# Mutating a nanobody against UPF0122 protein DBX62_10290

The target is UPF0122 protein DBX62_10290 from Clostridia.

Target sequence: MDKRLRLGLLLDWYGALLTDRQRATLEQSLNEDCSLAEIAEREGVSRQAVRDAILRGEDQLEQYEAKLGFLARDMALIASINEMRKNSADEDMQKGLDALIERIEGNNGI

Starting nanobody, numbered sequentially rather than by an antibody scheme: QVKLEESGGGLVQAGGSLRLSCAASERPSSRFLAAWFRQAPGAEREFVAVIAWSDGSTYYADSVKGRFTISRDNAKVTVYLQMNNLKREDTAVYFCAVIPGSGGRLFGRAYAYWGQGTQVTVSS

Modelled complex:
């Protein structure tokens, strides 16, 4: 899984556990594709302070996932559903499994 | 909407213990996180502890690790925070929060449901 995609999904799960400032900084970097200079200007801090905040926030998200495992469980569930889909010749079953994946991804941002 | 009702705060001497409770009006989803945060006067709200409802996995802020224990009662949809060996720096308003696995995303962002807070004051 691409690193930016992974961290975006972790932010979707665990962003509420971060401080408002930490969350905003990561959202600008990960989801809005803002440069360090742009974020630093908006927040009134140095570019180095922004970089340090992003790295610490990314590490914090990975620590939450290491203990709580919500993203890994969702990925394993979707992988299992995809295997069922591949092994089914029943078009109605395949549509049902596709709808289930969409509910998981829509509800969790995955 | 999930409503959260906190209780158990109060005044306690340093070294003492308190147990906070947070009752949810309903389960927000089949999988969710329940967490405690705190906010001292003039400070930003900070994370204290979190429990994954489905399997009981926990994570603690370094400042409380070994002293605080988060737990849950699945039948009552209630999360607890046992606070032992309390210190003056633990003085804060404590908030519980619930982060639904399926219902926490509103308008493209994950949201927590928050309680109103309960005051914990640690005296020397």
């Amino acid at each position: 899984m691409d690193k930016r995609l992974r961290l975006g999904l972790l932010l979707d799960w665990y962003g509420a556990l971060l401080t408002d400032r930490q969350r905003a900084t990561l959202e600008q970097s990960l989801n809005e594709d803002c440069s360090l200079a742009e974020i630093a200007e908006r927040e009134g801090v140095s570019r180095q302070a922004v970089r340090d905040a992003i790295l610490r926030g990314e590490d914090q998200l990975e620590q939450y996932e290491a203990k709580l495992g919500f993203l890994a469980r969702d990925m394993a569930l979707i992988a299992s559903i995809n295997e069922m889909r591949k092994n089914s010749a029943d078009e109605d079953m395949q549509k049902g499994l596709d709808a289930l994946i969409e509910r998981i991804e829509g509800n969790n941002g995955i | 909407q999930v409503k959260l009702e906190e209780s158990g705060g109060g005044l306690v001497q340093a070294g003492g213990s308190l147990r906070l409770s947070c009752a949810a009006s309903e389960r927000p989803s089949s999988r969710f996180l329940a967490a405690w945060f705190r906010q001292a006067p003039g400070a930003e709200r900070e994370f204290v502890a979190v429990i994954a409802w489905s399997d009981g996995s926990t994570y603690y802020a370094d400042s409380v690790k070994g002293r605080f224990t988060i737990s849950r009662d699945n039948a009552k949809v209630t999360v607890y925070l046992q606070m032992n060996n309390l210190k003056r720096e633990d003085t804060a308003v404590y908030f519980c929060a619930v982060i639904p696995g399926s219902g926490g995303r509103l308008f493209g962002r994950a949201y927590a449901y928050w309680g109103q807070g309960t005051q914990v004051t640690v005296s020397s």

All structures and binding outcomes here are a computer model's predictions, not measurements.

1. What happens when Ala52 in the binder's CDR2, which rests against the target's Phe70, is mutated to Pro? The predicted effect is negative, and the model cannot place the variant reliably. Proline's rigid ring may distort the loop or crowd a spot that suits a small side chain. Ala52 stays.

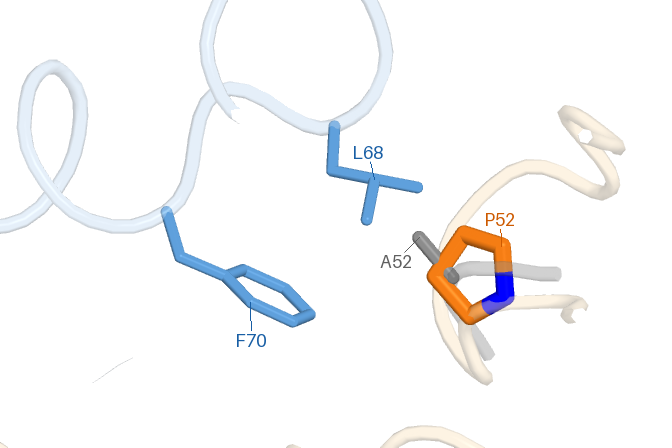
Ala52 to Pro, with the old side chain in gray, the new one in orange and the target's Leu68 and Phe70 in blue. Here and below, any dashes link polar atoms that lie close in one sampled model; the text follows the consensus of the predictions, so the two can differ.

2. Nearby, the binder's Ser54 only grazes the target's Phe70 and Arg73. What does Ser54 to Tyr do? Predicted binding is about the same. The ring does lie against Arg73, but this contact at the edge of the interface seems to add little, and the serine is kept.

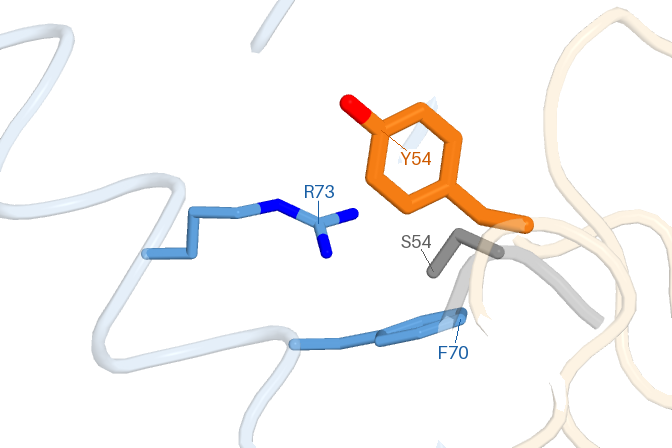
Ser54 to Tyr, beside the target's Phe70 and Arg73.

3. Ala35 in CDR1 lightly touches the target's Leu17, while Ser57 in CDR2 brushes the target's Lys67, Leu68 and Arg73. How does a variant with Ala35 to His and Ser57 to Tyr fare? It is predicted to destabilize the complex greatly and is discarded. No dependable binding arrangement emerges. Either larger side chain may lack room, but their effects cannot be separated.

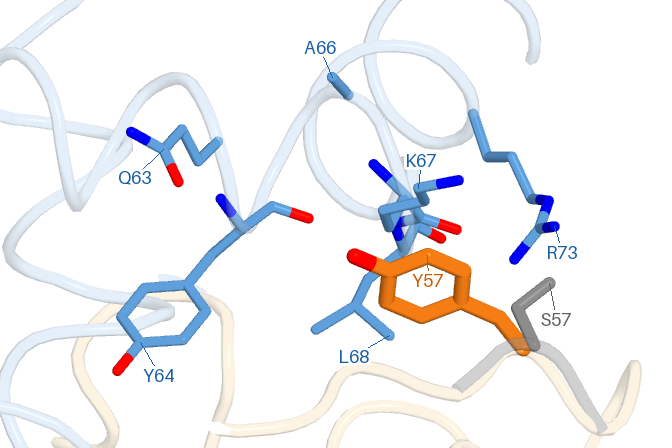
Ser57 to Tyr, overlaid on the earlier design's pose, near target residues including Lys67, Leu68 and Arg73.

4. Leu33 in CDR1 sits against the target's Tyr14, Leu68 and Phe70. What follows from Leu33 to Gly? The mutation is predicted to destabilize the complex, and the binder's placement becomes uncertain. Glycine has no side chain to cover this hydrophobic patch, which probably explains the loss. The leucine remains.

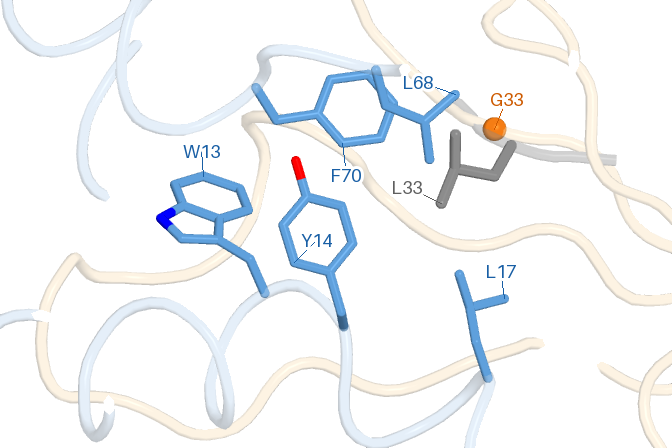
Leu33 to Gly, among the target's Trp13, Tyr14, Leu17, Leu68 and Phe70.

5. What about Leu33 to His, facing the same Tyr14, Leu68 and Phe70 of the target? Here the predicted effect is strongly negative, with no trustworthy pose. Histidine supplies bulk, but burying its polar nitrogens among greasy side chains is likely to be costly. This variant is dropped.

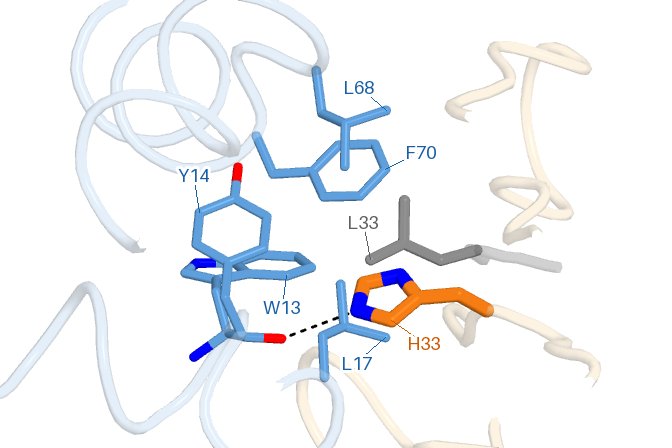
Leu33 to His, with the target's Trp13, Tyr14, Leu17, Leu68 and Phe70.

6. Phe32 in CDR1 skims the target's Phe70, and Ile99 in CDR3 presses on the target's Ala16 and Leu17. What comes of combining Phe32 to Leu with Ile99 to Val? The predicted effect is neutral, so neither is adopted. Leu32 makes no lasting contact, Val99 keeps only Ala16, and the binder's Glu44 gains a salt bridge to the target's Arg21. Small losses and gains may cancel.

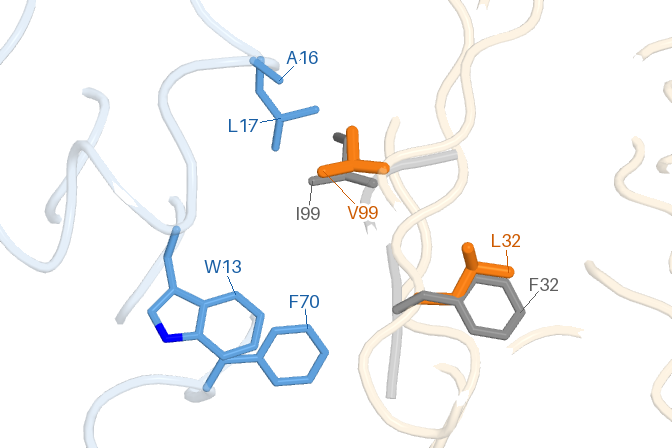
Ile99 to Val and Phe32 to Leu, with the target's Trp13, Ala16, Leu17 and Phe70.

7. Suppose Leu33 to Phe, on the target's patch of Tyr14, Leu68 and Phe70, comes with Ser54 to Gly, at the fringe of the target's Phe70 and Arg73. How does the complex respond? Its predicted stability hardly changes, and the starting design is retained. Phe33 meets the same partners as leucine, Gly54 has no steady contact, and in a shifted pose the binder's Glu44 touches the target's Arg21. The patch apparently tolerates a ring if it is nonpolar.

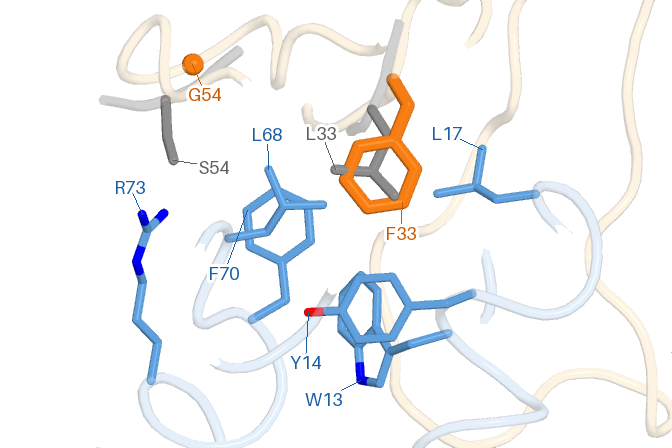
Leu33 to Phe and Ser54 to Gly, near target residues including Tyr14, Leu68, Phe70 and Arg73.

8. Tyr59 in CDR2 hydrogen-bonds to the target's Gln60 and Gln63 and lies along Gln63, Tyr64 and Lys67. What is the effect of Tyr59 to Lys? The variant is predicted to destabilize the complex severely and is set aside. The model finds no convincing placement for it. Lysine gives up the flat ring and brings a positive charge near the target's Lys67, and either could hurt.

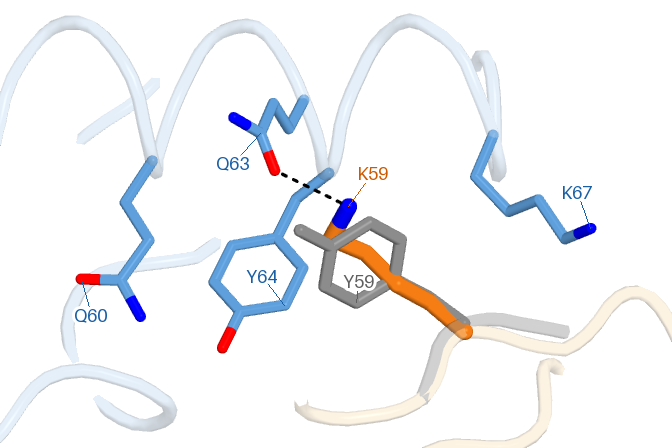
Tyr59 to Lys, beside the target's Gln60, Gln63, Tyr64 and Lys67.

9. Arg109 in CDR3 forms a salt bridge with the target's Glu27 but also leans on the target's like-charged Arg23. What if Arg109 to Tyr accompanies Leu33 to Gly, opposite the target's Tyr14, Leu68 and Phe70? The pair has a negative predicted effect and is not kept. Its pose is uncertain. Gly33 alone is already unfavorable, so this says little about Tyr109.

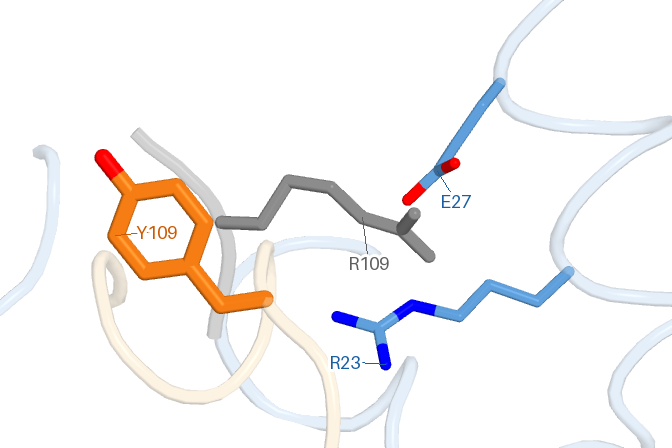
Arg109 to Tyr, overlaid on the earlier design's pose, with the target's Arg23 and Glu27.

10. Gly101 in CDR3 makes only faint contact with the target's Trp13, Asn107 and Asn108. How does Gly101 to Arg turn out? It is predicted to stabilize the complex, and the variant becomes the best design so far. Arg101 lies against Trp13 and forms a salt bridge with the target's Asp74, while the binder's Ser54 gains a hydrogen bond to the target's Arg73. Arginine probably suits this site because it can both cover an aromatic ring and reach an acid.

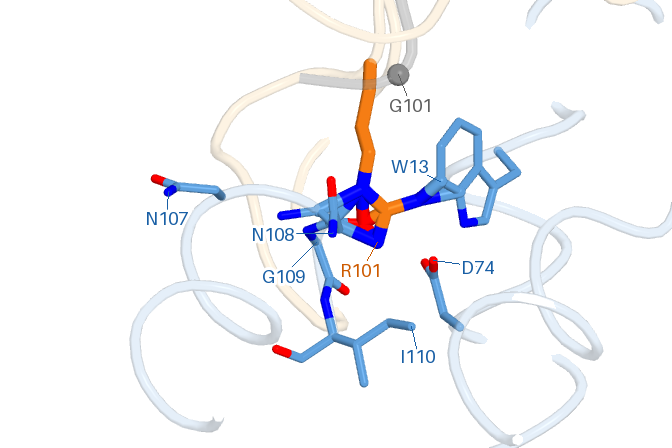
Gly101 to Arg, near target residues including Trp13, Asp74, Asn107 and Asn108.

11. With Arg101 in place, the binder's Tyr59 still engages the target's Gln60, Gln63, Tyr64 and Lys67. What does Tyr59 to Lys do in this setting? The predicted effect is negative, so the tyrosine stays. Lys59 still rests on Gln63, Tyr64 and Lys67, and the binder's Ile99 picks up contact with the target's Leu17, but the hydrogen bonds to the glutamines vanish. The cause could be those bonds, the missing ring or the added charge.

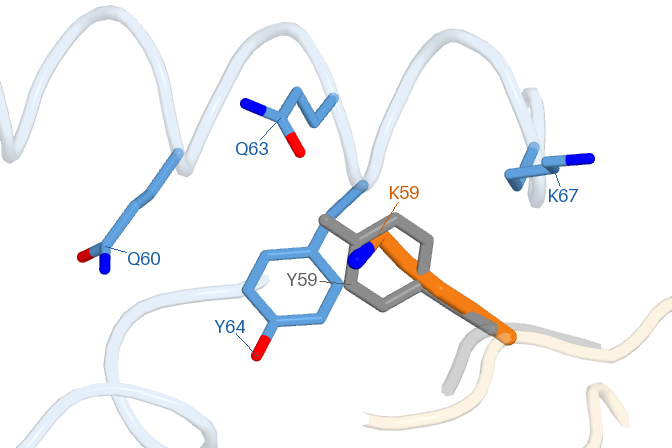
Tyr59 to Lys in the Arg101 design, with the target's Gln60, Gln63, Tyr64 and Lys67.

12. Tyr59 to Phe removes only the hydroxyl from the binder residue that bonds to the target's Gln60 and Gln63. What is the result? Predicted binding is essentially unchanged, and the mutation is not carried forward. Phe59 keeps the packing against the target's Gln63, Tyr64 and Lys67 without the hydrogen bonds, and the binder's Ser54 loses its bond to the target's Arg73. This suggests that an uncharged ring matters more here than the hydrogen bonds do.

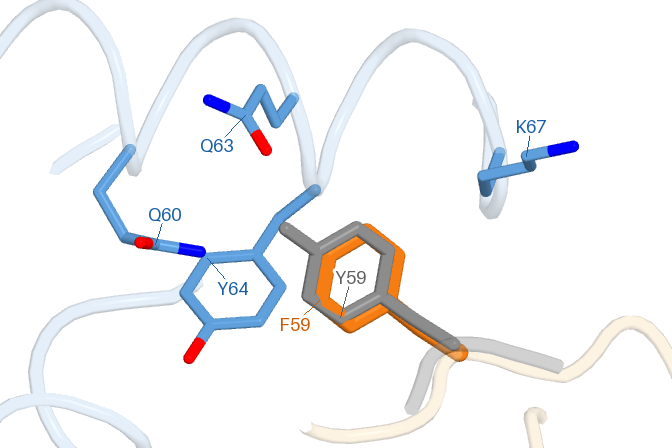
Tyr59 to Phe, beside the target's Gln60, Gln63, Tyr64 and Lys67.

13. In CDR3 of the best design so far, Pro100 has no persistent target contact and Arg105 touches the target's Gly106. What do Pro100 to Gly and Arg105 to Lys do together? The predicted effect is strongly positive, and both are carried forward. Their own contacts do not explain it, since Gly100 just grazes the target's Trp13 and Lys105 holds on to nothing steadily. The pose shifts, however, and the binder's Ile99 and Phe107 gain contact with the target's Leu17 and Ile78, respectively. Hydrogen bonds from the binder's Ser54 and Ala110 to the target's Arg73 and Arg23 are lost. The loop may settle into better hydrophobic packing, though neither mutation can be credited alone.

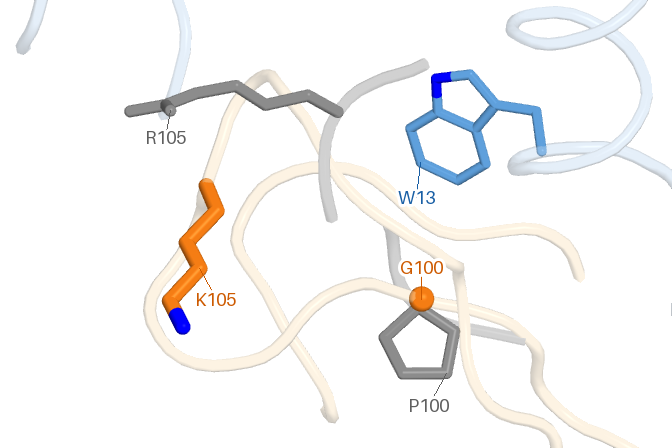
Arg105 to Lys and Pro100 to Gly, with the old binder overlaid on the new pose, near the target's Trp13.

14. Phe107 in CDR3 now nestles against the target's Met75 and Ile78. How does Phe107 to Tyr compare? It is predicted to destabilize the complex, so Phe107 is retained. Tyr107 leaves those partners and merely brushes the target's Leu5 and Asp12, while the binder's Arg101 loses its salt bridge to the target's Asp74. The hydroxyl probably fits poorly on this nonpolar surface and displaces the loop.

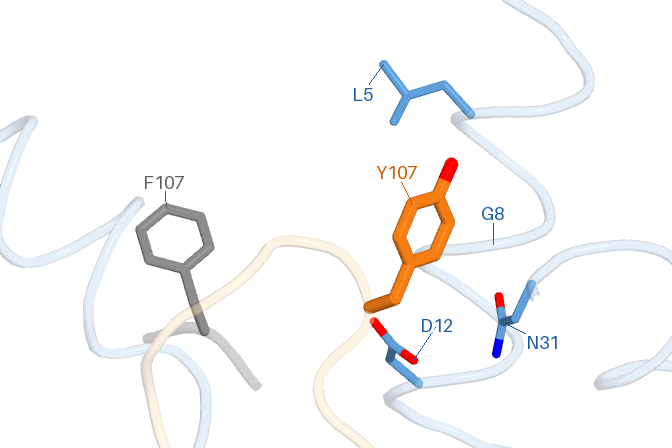
Phe107 to Tyr, with the old binder overlaid on the new pose, near the target's Leu5, Gly8, Asp12 and Asn31.

15. The binder's Arg101 covers the target's Trp13 and pairs with its Asp74. What happens with Arg101 to Ile? The effect is predicted to be negative, and the arginine stays. Ile101 still touches Trp13, as the binder's Arg31 now does too, but it cannot form the salt bridge. Arginine's charge and reach therefore seem to contribute beyond packing alone.

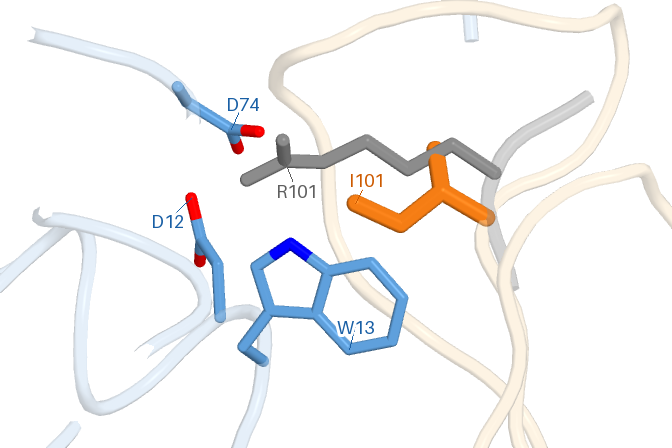
Arg101 to Ile, with the target's Asp12, Trp13 and Asp74.

16. The binder's Tyr59 retains its contacts with the target's Gln60, Gln63, Tyr64 and Lys67, whereas Gly103 in CDR3 has no regular partner. Where does Tyr59 to Arg with Gly103 to Glu lead? This variant is predicted to destabilize the complex greatly and is rejected. Arg59 keeps the packing and the bond to Gln63 but loses Gln60, Glu103 finds no stable contact, and the binder's Ser54 regains its bond to the target's Arg73. A positive charge replacing the ring near Lys67 would fit the lysine results, although Glu103 may share the blame.

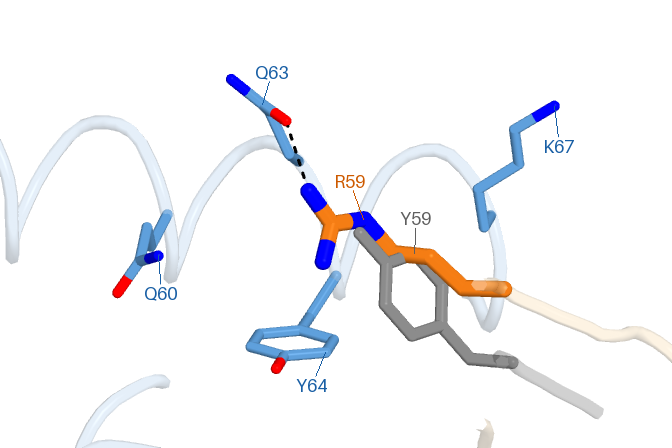
Tyr59 to Arg, beside the target's Gln60, Gln63, Tyr64 and Lys67.

17. In the best design so far, Leu33 contacts the target's Tyr14 and Phe70. What does Leu33 to Met bring? The predicted effect is positive, and the mutation is kept. Met33 holds both partners and also reaches the target's Trp13 and Leu17. Its flexible, nonpolar chain probably follows the shape of the patch better than branched leucine does.

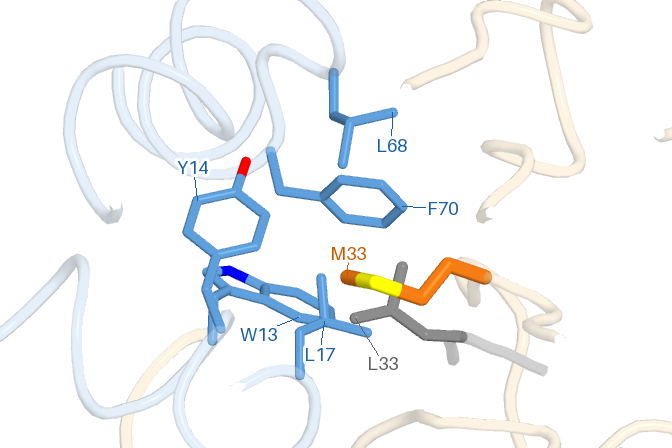
Leu33 to Met, among the target's Trp13, Tyr14, Leu17, Leu68 and Phe70.

The best design overall combines Leu33 to Met, Pro100 to Gly, Gly101 to Arg and Arg105 to Lys. It is predicted to form a far more stable complex than the starting nanobody, and its interface is modelled with confidence.

Final sequence: QVKLEESGGGLVQAGGSLRLSCAASERPSSRFMAAWFRQAPGAEREFVAVIAWSDGSTYYADSVKGRFTISRDNAKVTVYLQMNNLKREDTAVYFCAVIGRSGGKLFGRAYAYWGQGTQVTVSS

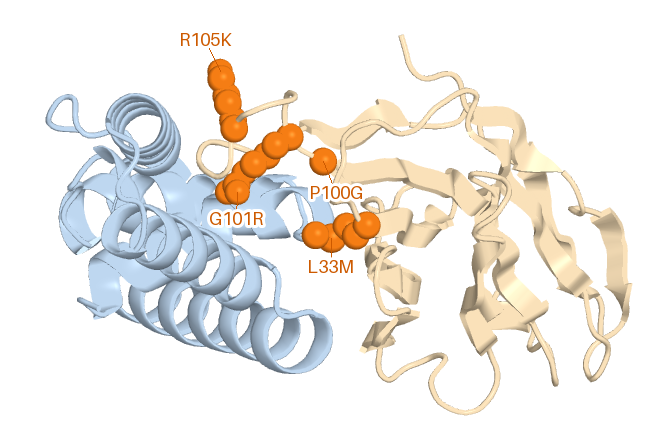
The whole final complex, with the target in pale blue, the binder in pale orange and side chains that differ from the start as orange spheres.

For this target, the predictions favor a binder that covers its hydrophobic helical surfaces and pairs with nearby charges. Binder position 33 needs a sizeable nonpolar side chain for the patch around the target's Tyr14 and Phe70, with methionine faring best. Position 59 prefers an uncharged aromatic ring, Tyr or Phe, against the target's Gln63, Tyr64 and Lys67. Arginine at 101 serves both Trp13 and Asp74 of the target, and phenylalanine at 107 suits the surface around its Met75 and Ile78. In CDR3, Gly100 and Lys105 are favored as a pair.

Other contacts in the final model are never tested by mutation. The binder's Phe37, Phe47 and Val50 surround the target's Leu17, and the binder's Leu106 lies on the target's Leu77, Ile78 and Ile104. Salt bridges join the binder's Arg31 and Asp55 to the target's Asp74 and Arg73, respectively.

The predictions argue against glycine or histidine at binder position 33, proline at 52, lysine and possibly arginine at 59, isoleucine at 101, tyrosine at 107, and His35 combined with Tyr57.